User: The target is a 16S ribosomal RNA methyltransferase KsgA/Dim1 family protein from Alphaproteobacteria: MANPKQLGALFPSSRALARAMAKCALEGLNSQEKILELGAGTGRFTQALIEAGIPEHRLICIEIDPNLGMYLKKKFPKAKIVLGNACALEEALKAEQLSMNIGVVVSGLPMLNFPDLVQKEILRGCFKVLKSKGQFLQFTYSPFTSIRSQCFPLEKTRKCWVFNNFPPATIWSYVLE

The starting antibody Fv, numbered sequentially along each chain, is: VH: DVQLQESGPSLVKPSQTLSLTCSVTGDSITKYEWSWIRKFPGNRLEYMGYVGHNDYTNYNPSLKSRISITRDTSKNQYYLDLNSVTTEDTATYYCANVWGLYWGQGTLVTVSA VL: DIVLTQSPATLSVTPGNSVSLSCRASQSVGSLLHWYQQKSHESPRLLIKFASILASGIPSRFSGSGSGTDFTLSINSVETEDFGMYFCQQLSTSPSTFGGGTKLEIK

A model of the two together, with the target as the first chain:
Amino acid sequence: MANPKQLGALFPSSRALARAMAKCALEGLNSQEKILELGAGTGRFTQALIEAGIPEHRLICIEIDPNLGMYLKKKFPKAKIVLGNACALEEALKAEQLSMNIGVVVSGLPMLNFPDLVQKEILRGCFKVLKSKGQFLQFTYSPFTSIRSQCFPLEKTRKCWVFNNFPPATIWSYVLE
Amino acid sequence: DVQLQESGPSLVKPSQTLSLTCSVTGDSITKYEWSWIRKFPGNRLEYMGYVGHNDYTNYNPSLKSRISITRDTSKNQYYLDLNSVTTEDTATYYCANVWGLYWGQGTLVTVSA
Amino acid sequence: DIVLTQSPATLSVTPGNSVSLSCRASQSVGSLLHWYQQKSHESPRLLIKFASILASGIPSRFSGSGSGTDFTLSINSVETEDFGMYFCQQLSTSPSTFGGGTKLEIK
């Protein structure tokens, strides 16, 4: 079966999004902090993070699908691949006894497609494991729409947009105030 | 390539609801957000609003609660309903993706007794 | 709402000459500004996306520049098919807004 990353190389706009996400993740990250990736899937953002210069061992990837998790473990043997649900993020990381020096969360999840309660639970978990003023990064395929959680005092910043992607995308940064 | 086509009545009476359909081909509407835009006589363009993921909507405040934009993902269509129309709602109505990269051909709707 | 002011309202030009059309935003829109051409009885035709990127199928005599609040659409060596209306649109802040347009007409 064709590797989804190989199919992604046939759609260069998705590579442009991944590179832009990786660039945004590097901004404000110190040399010892880890990056937590939600919904790593086939590792498109994971690979872009490594190509942007993040050492593979500083990557923690959450993936709920066991088949994708096995694929990711083979592809990224130095990264920590956690089979878990992003809604139970604290539990998943605690069970793996992972240190919580996380400076940035990179989300590959279709957050806007989730019910509001699910979005809230994922965000709650992310900001509990993030450092103070740590960033949650999420893209949307919209110039306007971003995560609308009114239950958190979030500072939202448009970090950049990716014009050579089909569709175009906006990368948003969220920081708990 | 993504194509958009408006359809609906060309004449609507005052106080009625203006209802239009946008049919999208070439990609799934679930991937993006989709807007309605209108052009009044005199060439003024007004962005009416959009519908997106999880059926979230954002409407131009100038239309208050008269506007509804909905979608049917099984038909790959989205819709405009504009309630309580007056002659001031006479315009050419366009569907477009939220990024403004794809536009329909437009449909003139006249509001007249 | 972000107000887009286009100037001039009308621009008369002899074919072969070059022109520049201005769009000024009431607050920064970054690079989220599009330029459209609209001829009579047609839908808007995207010329320049994201301030400076030439849209597919648009002749290279069209170009866009600017960021923030001041934007320019340039047409090098105007051709007869270029006459019509030109609009800018910002997509930085909802609701999206359009400029009032510039009419490009033969001198």

Reply: Every structure and outcome here reflects a computed view of the interface, not a laboratory measurement.

User: Does heavy-chain p.Tyr56Lys + p.Trp99Val + light-chain p.Phe50Trp help or hurt?

Reply: It is predicted to hurt badly. Heavy-chain Trp99 in CDR-H3 originally covers target Tyr141, Ser142, Pro143, Pro168 and Ala169. Heavy-chain Tyr56 hydrogen-bonds to target Asp116 and Gln119, and light-chain Phe50 rests against target Phe163 and Pro168. Valine probably cannot fill the tryptophan's space, but the mutant has no reliable placement and no edit is isolated.

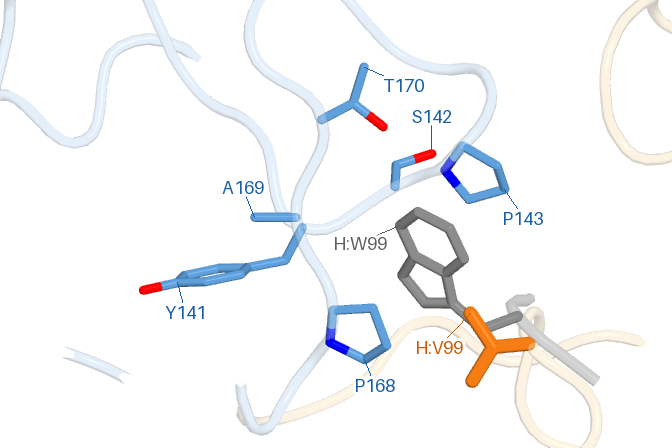
Heavy-chain p.Trp99Val is overlaid on the earlier pose near target Tyr141, Pro143 and Pro168, with the old side chain gray, the new orange and the target blue. Each close-up shows one of several predicted models, with close polar atoms joined by dashes; the discussion ignores those that don't recur across predictions.

User: Does heavy-chain p.Tyr32Glu + light-chain p.Ser96Asn improve complementarity?

Reply: No, predicted binding worsens sharply. The original residues lie against target Pro167 and Phe144, respectively. Charge or added bulk may suit those nonpolar spots poorly, though the new contacts are uncertain.

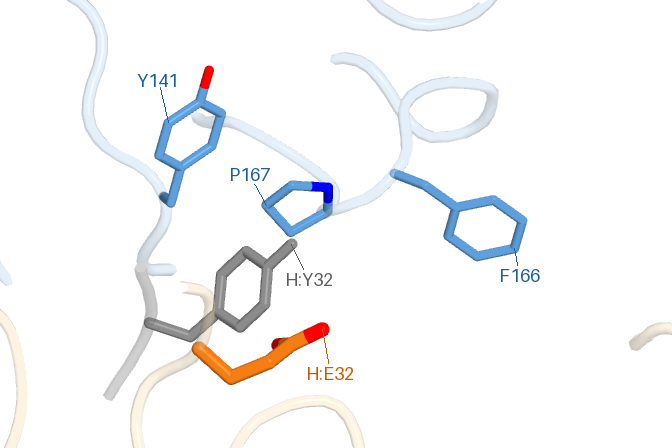
Heavy-chain p.Tyr32Glu is overlaid on the earlier pose beside target Phe166 and Pro167.

User: Should I expect light-chain p.Ser92Trp to leave binding intact, or change it?

Reply: Expect a change for the better. This CDR-L3 position keeps its backbone hydrogen bond to target Arg158, and the indole now lies against Arg158 and Trp161. Aromatic rings pair well with both side chains, which plausibly outweighs light-chain Ser96 loosening from target Phe144. This becomes the working design.

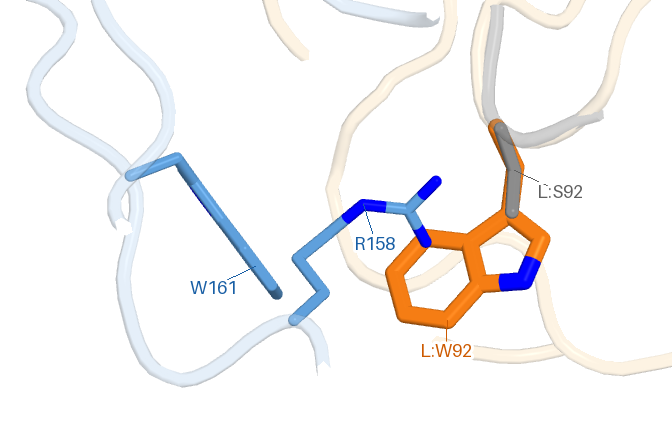
Light-chain p.Ser92Trp is shown with target Arg158 and Trp161.

User: Up, down or flat: how does heavy-chain p.Glu33Asp + p.Asn54Arg + light-chain p.Trp92Ser affect binding?

Reply: Far down, in the prediction, and the antibody shifts. Heavy-chain Asp33 retains the hydrogen bonds to target Ser142 and Thr145. Heavy-chain Arg54 gains a salt bridge to target Asp116 but gives up hydrogen bonds to the backbone of Leu112, Asn113 and Phe114. The light-chain tryptophan's packing also disappears, so several losses may contribute.

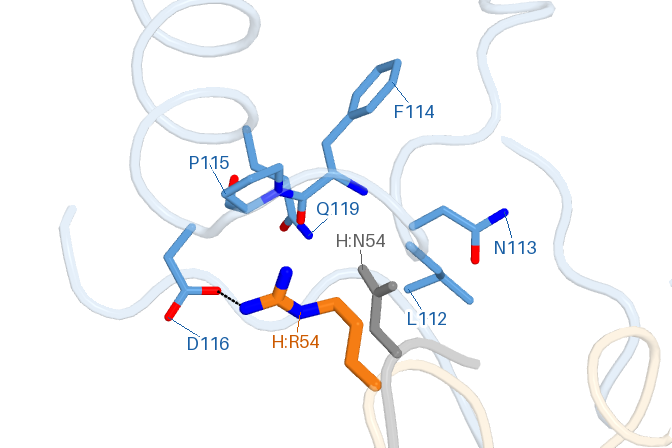
Heavy-chain p.Asn54Arg is shown with target Asn113, Phe114 and Asp116.

User: With heavy-chain p.Trp99Tyr, would the complex be more or less stable?

Reply: Much less stable, as modelled. Tryptophan hydrogen-bonds to the backbone of target Tyr141 and spans the loops carrying Pro143 and Pro168. With tyrosine, no dependable arrangement emerges, suggesting that the indole's size and NH geometry matter beyond aromaticity.

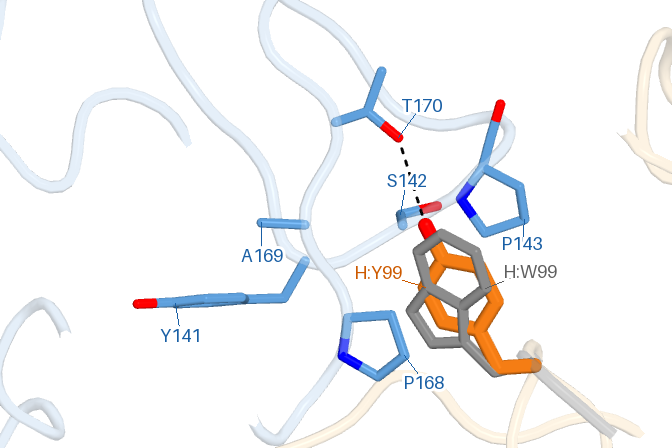
Heavy-chain p.Trp99Tyr is shown with target Tyr141, Pro143 and Pro168.

User: Does heavy-chain p.Tyr50Leu + light-chain p.Leu91Ile help or hurt?

Reply: It hurts predicted binding greatly. Heavy-chain Tyr50 in CDR-H2 meets target Phe144 and hydrogen-bonds to Thr145, whereas leucine lacks the hydroxyl and only grazes Phe144. Light-chain position 91 also goes from packing against target Pro143 to brushing it.

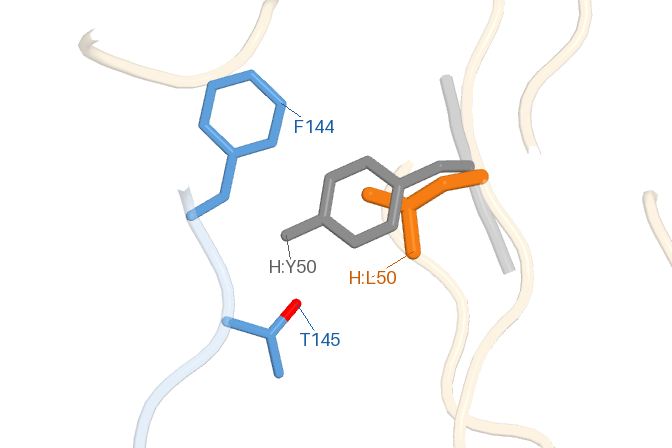
Heavy-chain p.Tyr50Leu is shown with target Phe144 and Thr145.

User: Does light-chain p.Phe50Asp + p.Leu91Ile improve the fit?

Reply: No, computed binding is far worse. Light-chain Phe50 in CDR-L2 covers target Phe163 and Pro168, and light-chain Leu91 meets target Pro143. A carboxylate probably suits that hydrophobic surface poorly, but the mutant cannot be placed with confidence.

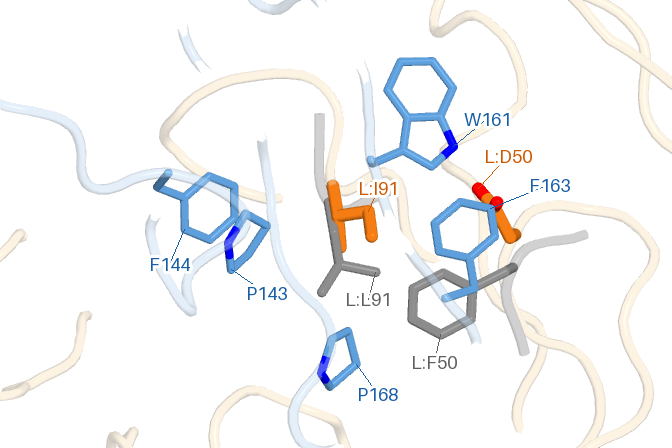
Light-chain p.Phe50Asp + p.Leu91Ile is overlaid on the earlier pose near target Pro143, Phe163 and Pro168.

User: Would heavy-chain p.Trp99Asn + light-chain p.Leu91Asp leave binding intact?

Reply: Expect a large change for the worse. Both original residues press against target Pro143. Small polar replacements likely strip away that nonpolar cover, although their contacts remain unresolved.

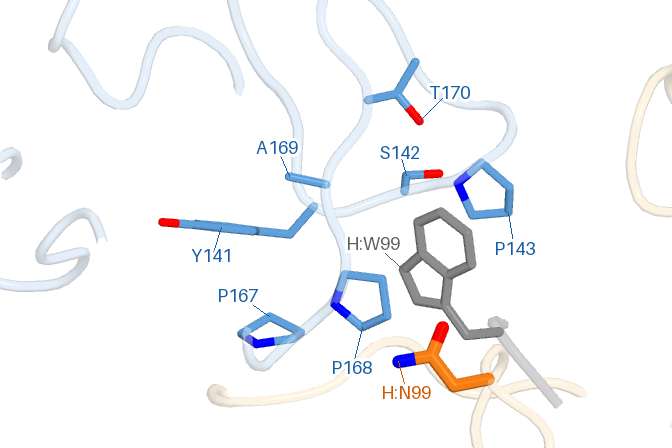
Heavy-chain p.Trp99Asn is overlaid on the earlier pose near target Tyr141, Pro143 and Pro168.

User: Is binding up, down or flat with heavy-chain p.Leu101Arg + light-chain p.Leu32Phe?

Reply: Steeply down, by prediction. The heavy-chain leucine contacts target Pro168, and the light-chain leucine contacts target Trp161 and Phe163. Buried charge or crowding could be responsible, but there is no trustworthy pose to tell them apart.

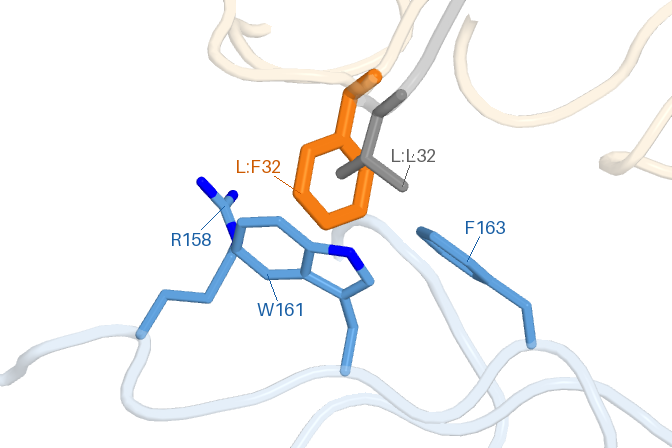
Light-chain p.Leu32Phe is overlaid on the earlier pose beside target Trp161 and Phe163.

User: Would heavy-chain p.His53Tyr + light-chain p.Ile53Leu + p.Ser96Arg make the complex more or less stable?

Reply: It is predicted to be far less stable. Heavy-chain His53 meets target Leu112, light-chain Ile53 meets target Phe163, and light-chain Ser96 skims target Phe144. A long, charged arginine may not fit there, though the mutant's uncertain geometry leaves the cause open.

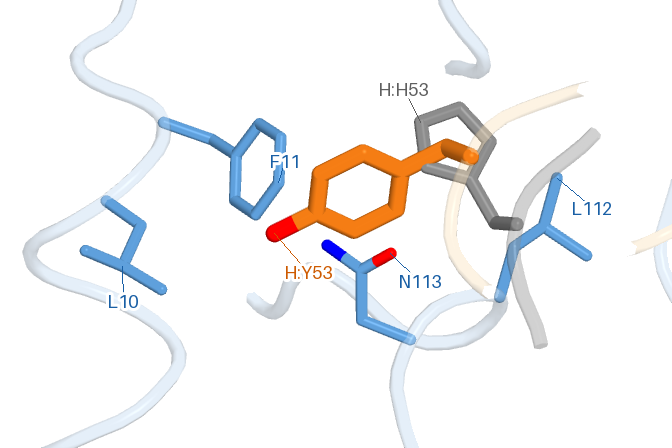
Heavy-chain p.His53Tyr is overlaid on the earlier pose near target Phe11 and Leu112.

User: Does heavy-chain p.Tyr32Gln + light-chain p.Ser94Val help or hurt?

Reply: It helps predicted binding. The positions keep their respective partners, target Pro167 and Phe144, so contacts alone do not explain the gain. Valine may match the phenyl ring better than serine, while glutamine shows that a ring is dispensable beside the proline. Both edits join the working design.

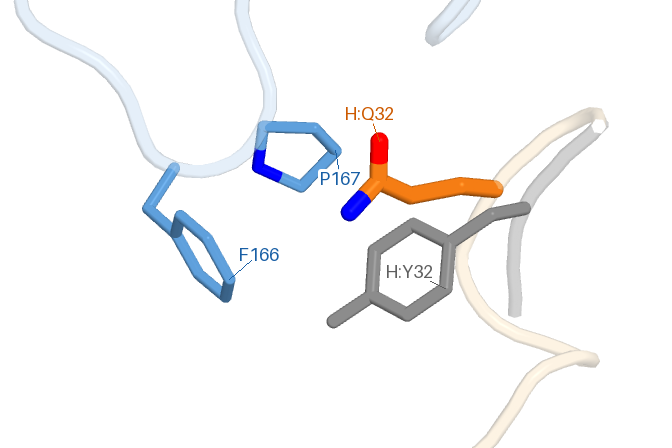
Heavy-chain p.Tyr32Gln is shown with target Phe166 and Pro167.

User: Does heavy-chain p.Tyr56Gln + p.Val98Trp + light-chain p.Ser31Ile improve complementarity?

Reply: No, modelled binding deteriorates greatly. In the working design, heavy-chain Tyr56 leans on target Arg148, heavy-chain Val98 sits against target Pro143 and Phe144, and light-chain Ser31 hardly reaches target Trp161. Tryptophan may overfill the valine's space, but no convincing complex is available to confirm that.

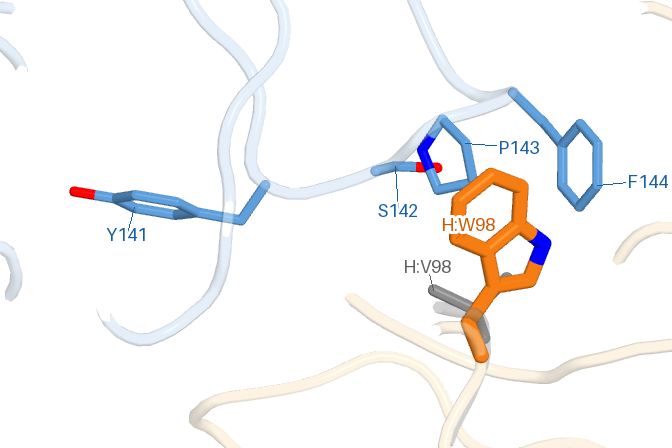
Heavy-chain p.Val98Trp is overlaid on the earlier pose beside target Pro143 and Phe144.

User: Should light-chain p.Leu32Asp + p.Ile53Leu preserve binding or change it?

Reply: Expect it to become much worse. Light-chain position 32 trades target Trp161 and Phe163 for a salt bridge with Arg158, while light-chain position 53 moves from target Phe163 to Trp161. The antibody repositions, and despite some new packing, heavy-chain Glu33 and Tyr50 lose their hydrogen bonds to the target. The salt bridge apparently cannot compensate.

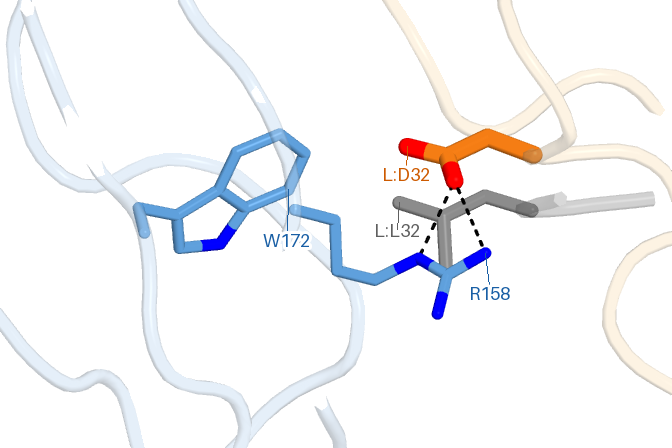
Light-chain p.Leu32Asp is shown near target Arg158 and Trp172, with the old binder overlaid on the new pose.

User: Up, down or flat for heavy-chain p.His53Met + light-chain p.Gly30Ser + p.Thr93Asp?

Reply: Predicted binding goes up. Flexible heavy-chain Met53 keeps target Leu112 and adds Phe11 and Asn113. Light-chain Ser30 firms up a marginal contact with target Trp161, and light-chain Asp93 exchanges a faint touch on target Phe144 for a salt bridge to Arg158. Heavy-chain Asn54 loses its hydrogen bond to the target Leu112 backbone. Any of the edits could drive the gain, and all enter the working design.

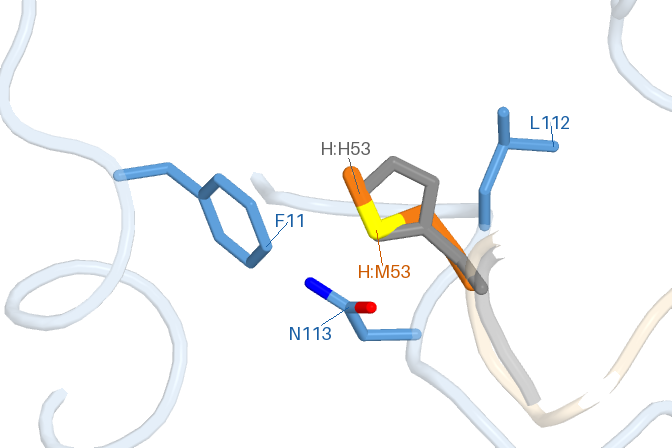
Heavy-chain p.His53Met is shown with target Phe11, Leu112 and Asn113.

User: With heavy-chain p.Asn54Glu + light-chain p.Leu91Ile, is the complex more or less stable?

Reply: Less stable, as computed. Heavy-chain Asn54 hydrogen-bonds to the backbone of target Phe114, whereas glutamate simply rests against Asn113. Light-chain position 91 keeps target Pro143 and Phe144, so the lost bond is the likelier, though unproven, cause.

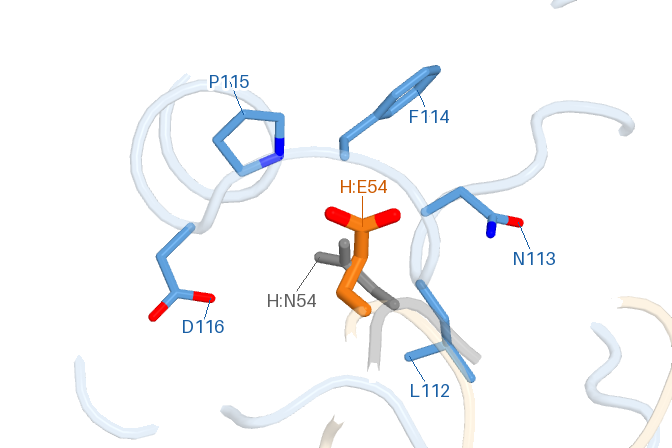
Heavy-chain p.Asn54Glu is shown with target Asn113 and Phe114.

User: Does heavy-chain p.Tyr50Glu help or hurt?

Reply: It is predicted to hurt severely. Glutamate scarcely reaches target Phe144 and Thr145, losing both tyrosine's ring packing and its hydrogen bond. Neighboring contacts rearrange too, with heavy-chain Met53 leaving target Leu112 and Asn113. Together with the leucine mutant, this suggests that the site favors a ring bearing a hydroxyl.

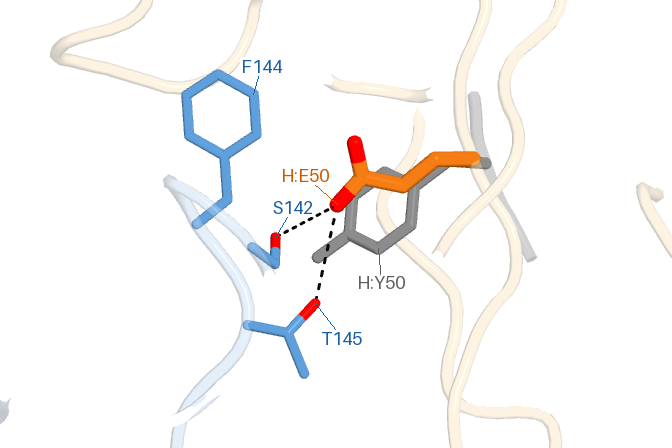
Heavy-chain p.Tyr50Glu is shown with target Ser142, Phe144 and Thr145.

User: Which design is best overall, and what does this target want?

Reply: The best carries heavy-chain p.Tyr32Gln + p.His53Met + light-chain p.Gly30Ser + p.Ser92Trp + p.Thr93Asp + p.Ser94Val, and is predicted to bind far better than the start: VH: DVQLQESGPSLVKPSQTLSLTCSVTGDSITKQEWSWIRKFPGNRLEYMGYVGMNDYTNYNPSLKSRISITRDTSKNQYYLDLNSVTTEDTATYYCANVWGLYWGQGTLVTVSA VL: DIVLTQSPATLSVTPGNSVSLSCRASQSVSSLLHWYQQKSHESPRLLIKFASILASGIPSRFSGSGSGTDFTLSINSVETEDFGMYFCQQLWDVPSTFGGGTKLEIK

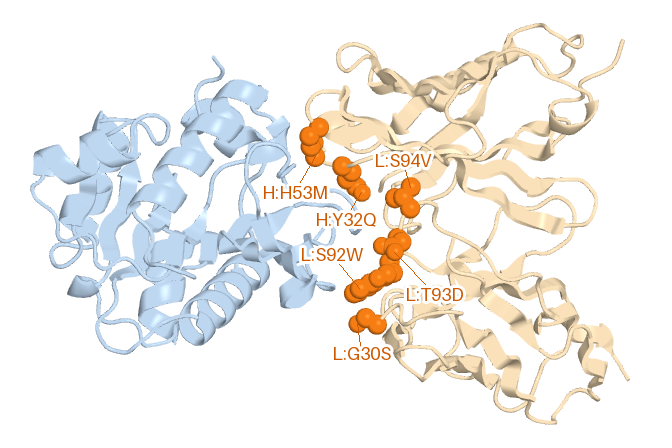
The whole final complex shows the target in pale blue and the binder in pale orange, with side chains that differ from the start as orange spheres.

The predictions favor nonpolar cover over the target's prolines and aromatic rings. Heavy-chain Trp99, between target Pro143 and Pro168, and heavy-chain Tyr50, at target Phe144 and Thr145, have direct support from single edits. So does light-chain Trp92, against target Arg158 and Trp161.

Combined edits suggest keeping hydrophobic heavy-chain Val98 and Leu101 and light-chain Leu32, Phe50 and Leu91, along with hydrogen bonds from heavy-chain Glu33 and Asn54. Around them, the favored design offers flexible heavy-chain Met53, neutral heavy-chain Gln32, compact light-chain Ser30 and Val94, and acidic light-chain Asp93 facing target Arg158.

The predictions argue against shrinking the central aromatics, crowding the aliphatic positions or replacing hydrophobic contacts with charge. A salt bridge appears most useful when the existing packing survives alongside it.